# Fitting a minibinder to CheW

The binder covers a stretch of strands, neighbouring loops and the C-terminal helix on the bacterial chemotaxis protein CheW. It is a largely helical minibinder of 89 residues.

Target sequence: MSEKRKTGTAGDRISVIEINTLWFGIDILKSREVIPLPRITPVPNTPEFVLGVFNLRGDIFTLLDISTILDMKAKQIQNSDMVILLDNNNTSLGILADRILGVRFIDNTRLKPSRGVVSQKMAEFVAGVLTEKNSEIYLLDIDRLFASAALRADNY

Starting binder: MRRKKRKKFSSFSNQFNLLKIFFKFAAKNGGGHPKEVYEEMKELLETLKEARKSPEKGDDEKKKERYEFVSELIEVLEEEIEEIKKKMR

In silico complex, binder last:
Amino acid sequence: MSEKRKTGTAGDRISVIEINTLWFGIDILKSREVIPLPRITPVPNTPEFVLGVFNLRGDIFTLLDISTILDMKAKQIQNSDMVILLDNNNTSLGILADRILGVRFIDNTRLKPSRGVVSQKMAEFVAGVLTEKNSEIYLLDIDRLFASAALRADNY
Amino acid sequence: MRRKKRKKFSSFSNQFNLLKIFFKFAAKNGGGHPKEVYEEMKELLETLKEARKSPEKGDDEKKKERYEFVSELIEVLEEEIEEIKKKMR
């Protein structure tokens, strides 16, 4: 029968990306695919976090730099950058990343709260922190992040 | 009682409205760079036209929705390009 409604454990896997030397996790169920940075068409007079749009197989995607939403320095676009495409309620959005580090299983016994570990502004969008060897992975709350981006764009 | 699907944030409808607003805003309130805005809008128009021509997978409803979405953006963008051309004279 249909198993989609019974996959509540799918949040145990994340895609790990790197932005400005920090590692972020995105629920695998909210990610669609990863592509090399495509040619980006700027959209005039959009907020700085809106890098532009691109055509992928007939779909128009909006490319975001989420760095400033996460209280980080705005990322400079580099030819080696990657884009993670999101599959969230028919959303045609992508996030710019320095690197894609692959998929990880989450060990919930090692998950720590984000409060006191990251800035207060970043903590609003970080559901938890996972320590892996010499690095911390900040688990993104994608729904909250997109709600904030939408409000910022609407208010611009 | 027929419940229309109220989309969450970042739906096609929301993305469509945001881009449409940006295109109109850019043409009327672009900074002191009308020629640069015009060239960027022309490039964007090419991107949209190429997207509309691309063959797509999916059911008929999604194909139609995508085509209508891109077509409306093209119409808005073409109108705003004409407006910015008037400012370049």
């Amino acid at each position: 029968m249909s198993e989609k409604r019974k996959t509540g454990t799918a949040g145990d896997r994340i895609s790990v990306i790197e932005i400005n030397t920090l590692w972020f996790g995105i629920d695998i169920l909210k990610s669609r695919e990863v592509i090399p940075l495509p040619r980006i068409t700027p959209v005039p007079n959009t907020p700085e976090f809106v890098l532009g749009v691109f055509n992928l197989r007939g779909d128009i995607f909006t490319l975001l730099d989420i760095s400033t939403i996460l209280d980080m320095k705005a990322k400079q676009i580099q030819n080696s950058d990657m884009v993670i495409l999101l599959d969230n309620n028919n959303t045609s959005l992508g996030i710019l990343a320095d690197r894609i580090l692959g998929v990880r299983f989450i060990d919930n016994t090692r998950l720590k709260p984000s409060r006191g570990v990251v800035s207060q502004k970043m903590a609003e969008f970080v559901a938890g922190v996972l320590t892996e060897k010499n690095s911390e992975i900040y688990l993104l709350d994608i729904d909250r992040l997109f709600a904030s981006a939408a409000l910022r764009a609407d208010n611009y | 009682m027929r419940r229309k699907k109220r989309k969450k944030f970042s739906s096609f409808s929301n993305q469509f409205n945001l881009l449409k607003i940006f295109f109109k805003f850019a043409a009327k309130n672009g900074g002191g760079h009308p020629k640069e805005v015009y060239e960027e809008m022309k490039e964007l128009l090419e991107t949209l036209k190429e997207a509309r021509k691309s063959p797509e997978k999916g059911d008929d409803e999604k194909k139609k929705e995508r085509y209508e979405f891109v077509s409306e953006l093209i119409e808005v963008l073409e109108e705003e390009i004409e407006e910015i051309k008037k400012k370049m004279r």

Nothing here is measured; every structure and outcome is a computed prediction. Each design is made from, and compared with, the best so far, called the incumbent.

## Design 1: N14G/N29K

Might the N14G/N29K variant bind the target more poorly? No; it is predicted to bind better, and becomes the incumbent. The starting binder cannot be placed reliably on CheW. Now, on binder helix 2, G14 grazes target N90, while K29 lies against target Y156 and hydrogen-bonds to its backbone. Lysine's reach may help, though either edit could be responsible.

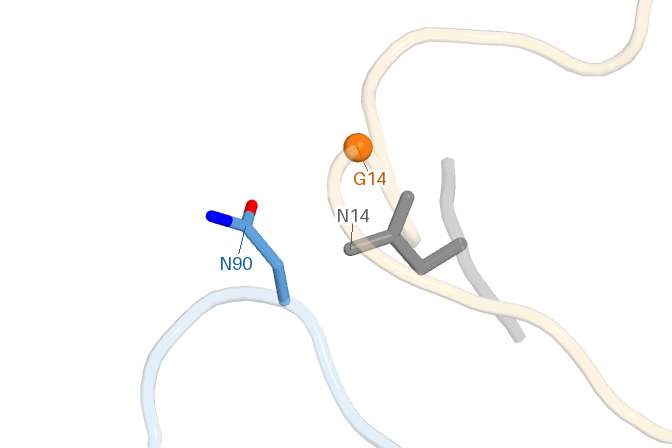
N14G beside target N90, with the old side chain gray, the new orange and target residues blue. In every panel, a dashed line is a polar contact in that particular model; the text counts only contacts that most of the models share.

## Design 2: V37I/E40D

In which direction does V37I/E40D shift affinity? Neither; predicted affinity is about the same, and the incumbent stays. Both helix 3 positions rest against target P44 before and after, suggesting that this proline tolerates modest size changes in its partners.

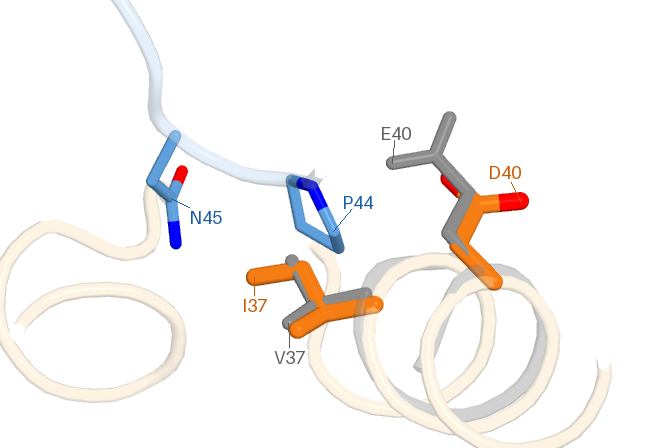
V37I/E40D with target P44 and N45.

## Design 3: L19I/F25L/E43D

How would you describe the impact of L19I/F25L/E43D on binding? Negligible, by prediction, so the edits are dropped. On helix 2, I19 keeps target I60 but loses V53, while L25 settles against target A153 and Y156, where phenylalanine only brushed A153. On helix 3, the shorter D43 loosens its contact with target T41. Gains and losses may cancel.

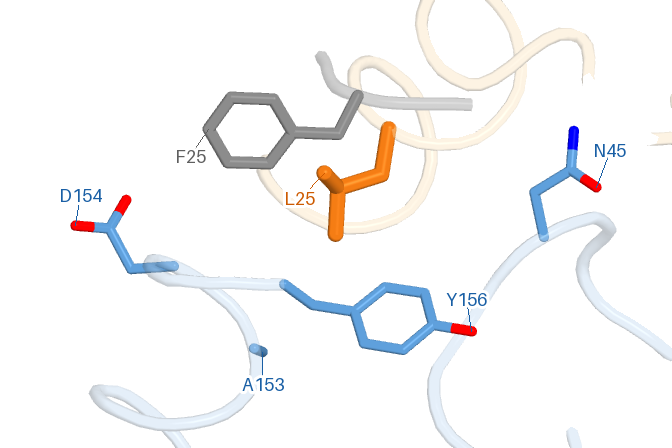
F25L with target N45, A153, D154 and Y156.

## Design 4: S13P/G30A/S54D

How does S13P/G30A/S54D look for binding? Promising: predicted binding improves, making this the incumbent. The contacts do not explain why. Loop residue 13 loses a faint touch on target N90, position 30 has no lasting contact, and D54 on helix 3 only skims target R57 and G58. Proline may stiffen the loop, and alanine may steady helix 2.

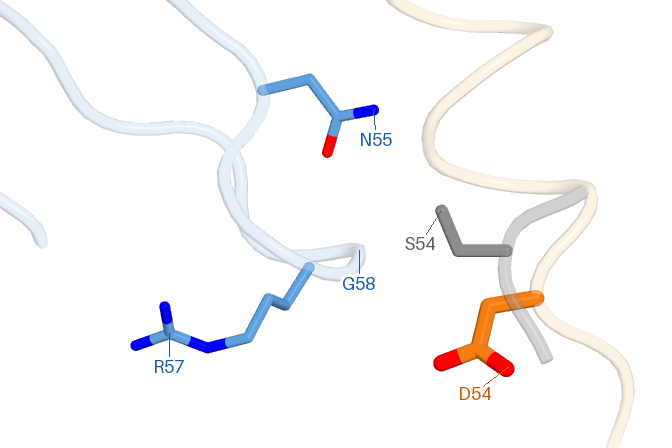
S54D with target N55, R57 and G58.

## Design 5: K7R/Q15F/L48Y

Would K7R/Q15F/L48Y be considered affinity-maturing? No, it severely erodes predicted affinity and is discarded, with no dependable binding mode. In the incumbent, Q15 on helix 2 hydrogen-bonds to target T62 and the I60 backbone, L48 on helix 3 rests on target I60, and K7 makes no lasting contact. Phenylalanine's side chain cannot form those bonds, and tyrosine may crowd the site.

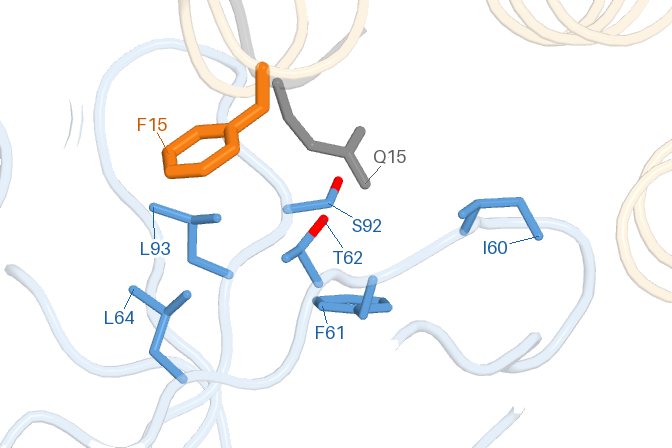
Q15F overlaid on the incumbent's pose, near target I60, T62 and S92.

## Design 6: F12K/L19Y/V70W

Might F12K/L19Y/V70W bind more poorly? Yes, far poorer binding is expected, and the incumbent stands. Binder F12 had leaned on target F146, L19 on target V53, and V70, from helix 4, lightly on target I60. The variant cannot be placed with confidence. Added charge or bulk at these nonpolar contacts could be responsible.

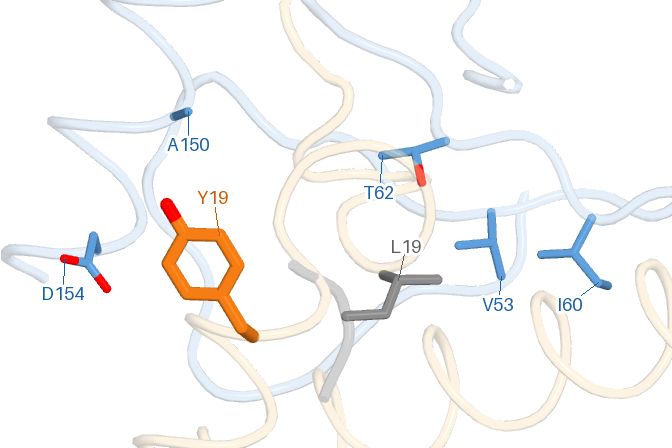
L19Y overlaid on the incumbent's pose, near target V53, I60 and T62.

## Design 7: A26Q/E40R/G58R

Which way does A26Q/E40R/G58R move affinity? Upward, as computed, giving a new incumbent. On helix 2, A26 barely reached target N45; glutamine hydrogen-bonds to it and to the target's P44 backbone. R40 also rests on that proline, while R58 makes no lasting contact. Binder K29 loses its bond to target Y156, but the closer hold on the loop plausibly outweighs this.

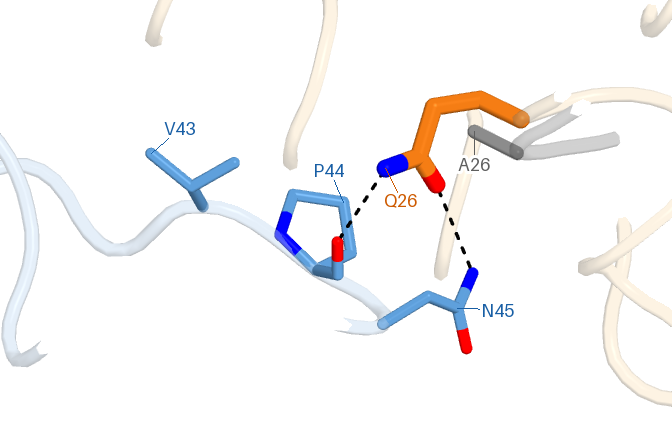
A26Q with target V43, P44 and N45.

## Design 8: Q15E/V37K

What impact does Q15E/V37K have on binding? Strongly negative, by prediction; no reliable pose emerges and the edits are dropped. Q15 had bonded to target T62 and the backbones of I60 and S92. Glutamate has a similar shape, but is charged and cannot donate hydrogen bonds. K37 also brings charge where valine met target P44, so either edit may hurt.

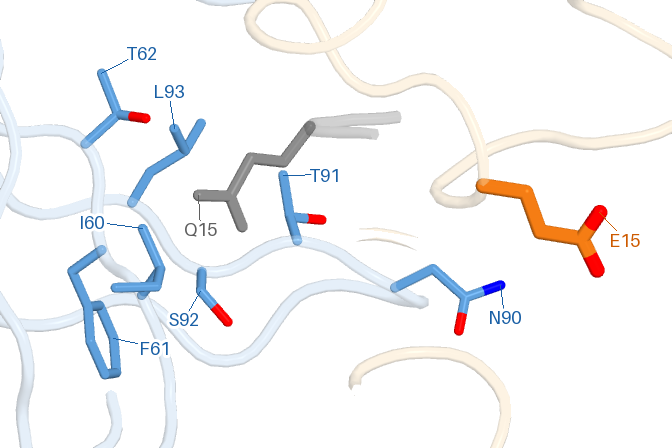
Q15E overlaid on the incumbent's pose, near target I60, T62, T91 and S92.

## Design 9: F12K/L19F/E43L

How does F12K/L19F/E43L look for binding? Poor; modelled binding deteriorates sharply, and the incumbent remains. K12 gives up target F146, A147 and A150, F19 loses target V53, and position 43 still only grazes target T41. The binder shifts, pulling its F22 off target T46, P47 and V50. New contacts from binder F16 apparently cannot replace the lost packing.

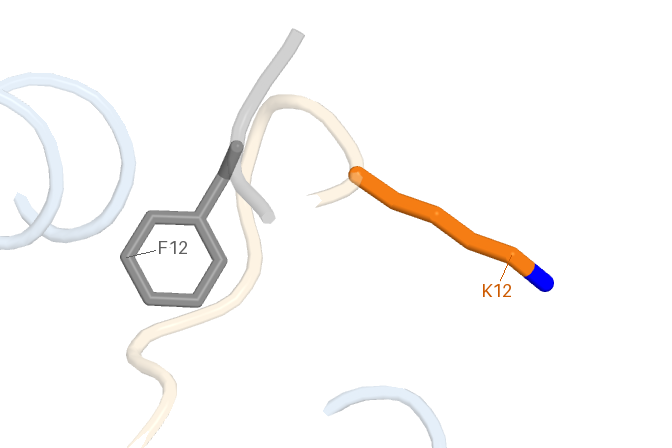
F12K with the old binder overlaid on the new pose and no target residue close enough to draw.

## Design 10: A30Y/K57Y

Would A30Y/K57Y mature affinity? No, predicted affinity falls steeply, the pose becomes uncertain, and neither edit is kept. A30 only brushed target N45, and K57 on helix 3 had no lasting partner, so lost contacts explain little. A large ring may not fit at one of these positions.

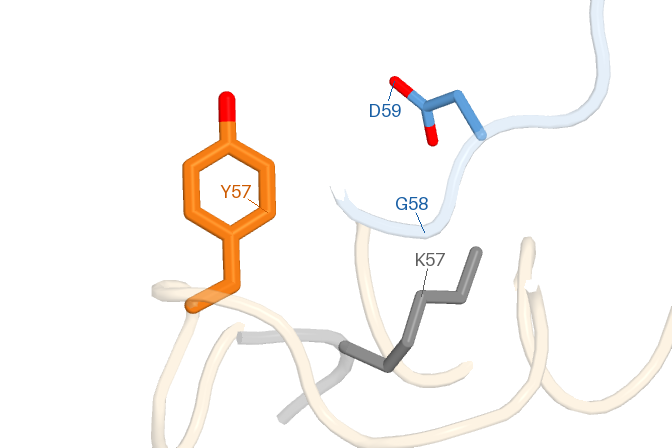
K57Y overlaid on the incumbent's pose, near target G58 and D59.

## Design 11: Q26N/E56V/K57G

Might Q26N/E56V/K57G bind more poorly? Yes, much poorer binding is expected, without a trustworthy pose, so the incumbent holds. Asparagine may be too short for Q26's bonds to target P44 and N45. E56 and K57 had no lasting contacts, but valine and glycine could destabilize the end of helix 3.

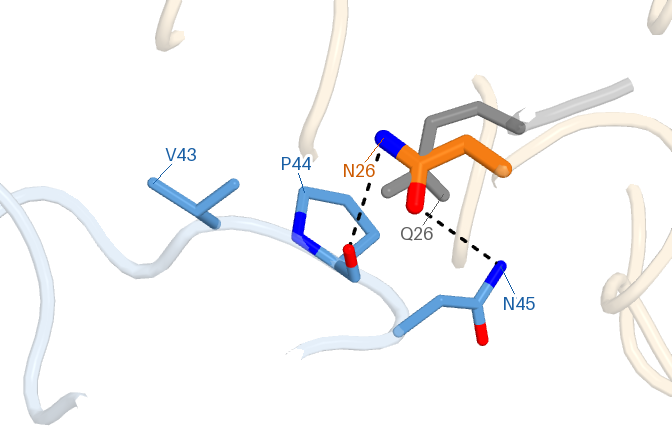
Q26N with target V43, P44 and N45.

## Design 12: F12I/I21R/L44Q

In which direction does F12I/I21R/L44Q shift affinity? Neither, by prediction, and the edits are set aside. Residue 12 leaves the target helix for target N90. R21 on helix 2 turns a glancing contact into bonds with the backbones of target D154 and Y156. Q44 on helix 3 retains leucine's packing against target T41 and V43, adding a bond to the P42 backbone. Binder Q26 loses its bonds, perhaps offsetting the gains.

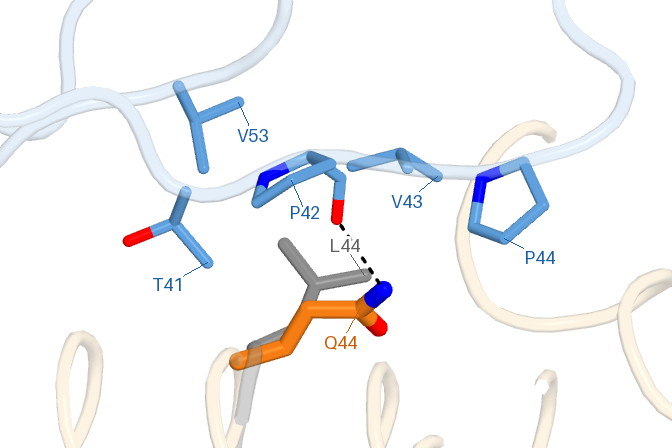
L44Q with target T41, P42 and V43.

## Design 13: A51F

How would you describe the impact of A51F? Strongly negative for predicted binding, so alanine stays. This helix 3 residue nestles against target N55, G58 and I60. Phenylalanine reaches target F54, but the binder shifts: F12 loses target F146 and A147, and L44 loses target T41. The ring probably needs more room than the site offers.

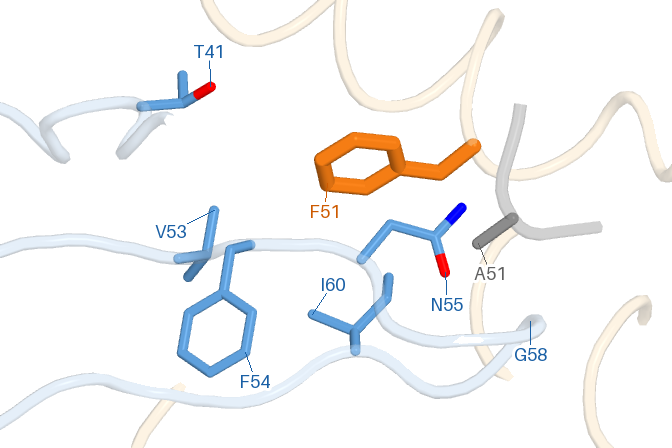
A51F with target F54, N55, G58 and I60.

## Design 14: P13V/R66N

How does P13V/R66N look for binding? Poor; predicted binding weakens, and the incumbent stays. On helix 4, R66's salt bridge with target D59 gives way to a hydrogen bond with the target's G58 backbone. V13 loses a light touch on target A150, and neighbouring F12 leaves target F146 and A147. Either lost charge pairing or a looser loop could matter.

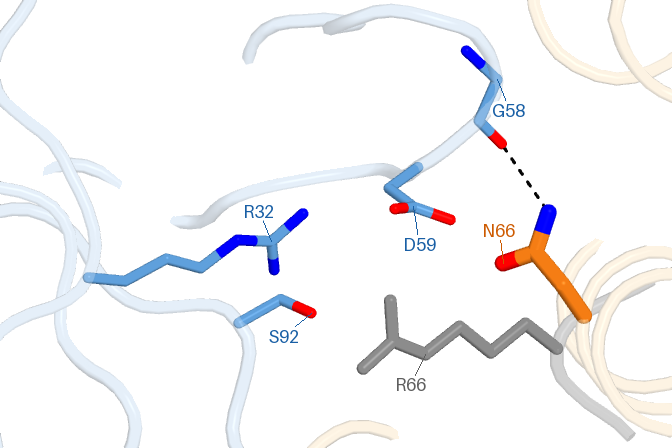
R66N with target R32, G58 and D59.

## Design 15: P55A

Would P55A be considered affinity-maturing? Yes, it raises predicted affinity and becomes the incumbent. Proline had no lasting contact, and alanine merely grazes target G58. However, binder D54 now hydrogen-bonds to target N55, and binder R58 to the backbone of target R57, despite their like charges. Removing proline probably lets helix 3 position these neighbours better.

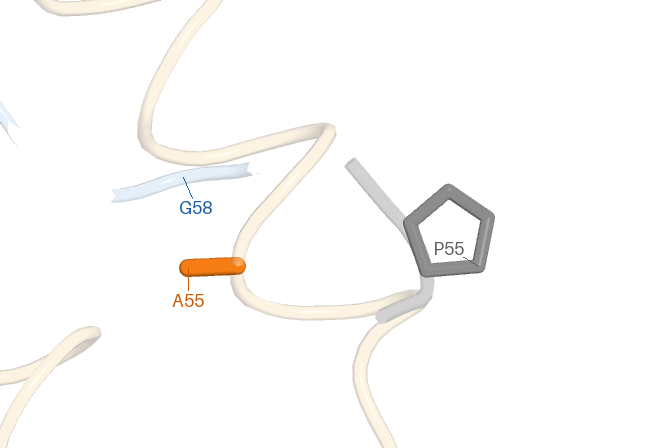
P55A near target G58, with the old binder overlaid on the new pose.

## Design 16: F23W/A51V

Might F23W/A51V bind more poorly? Yes, poorer binding is expected, and neither edit is kept. On helix 2, W23 loses phenylalanine's contact with target V43. V51 keeps alanine's partners, but the pose shifts and binder F22 leaves target P47. Extra bulk at either position may displace the binder.

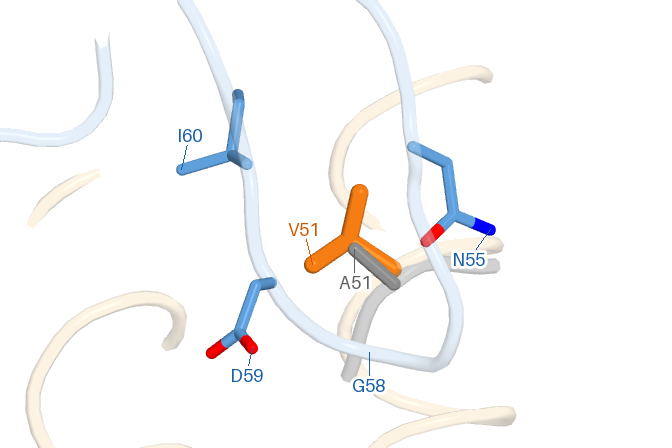
A51V with target N55, G58, D59 and I60.

## What CheW wants from a binder

Design 15 is the best overall, with a confidently modelled interface and far better predicted binding than the start. It carries S13P/N14G/A26Q/N29K/G30A/E40R/S54D/P55A/G58R.

Final binder: MRRKKRKKFSSFPGQFNLLKIFFKFQAKKAGGHPKEVYERMKELLETLKEARKDAEKRDDEKKKERYEFVSELIEVLEEEIEEIKKKMR

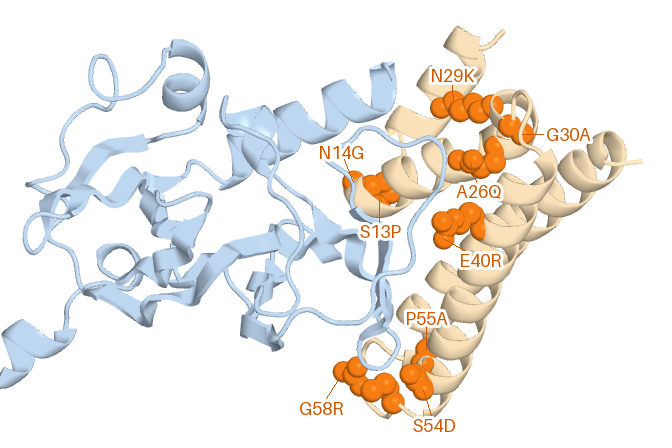
The final complex, with the target pale blue, the binder pale orange and side chains that differ from the start as orange spheres.

On helix 2, the predictions favor glutamines that hydrogen-bond to the target: Q15 to target I60, T62 and S92, and Q26 to target P44 and N45. Between them sit aromatic rings, F22 against target T46, P47, V50 and A153, and F23 against target V43.

On helix 3, they favor packing from R40, L44 and T47 along the target's T41–P44 loop, a leucine at 48 against target I60, and a small residue at 51. Alanine at 55 is preferred to proline, with D54 then bonding to target N55. Helix 4 supplies a positive charge, R66, for target D59.

The clearest things to avoid are a large ring at binder position 51 and proline at 55. Predicted binding also suffers in designs that replace Q15, shorten Q26 or R66, or pair lysine at 12 with an aromatic at 19, although none of those edits is tested alone.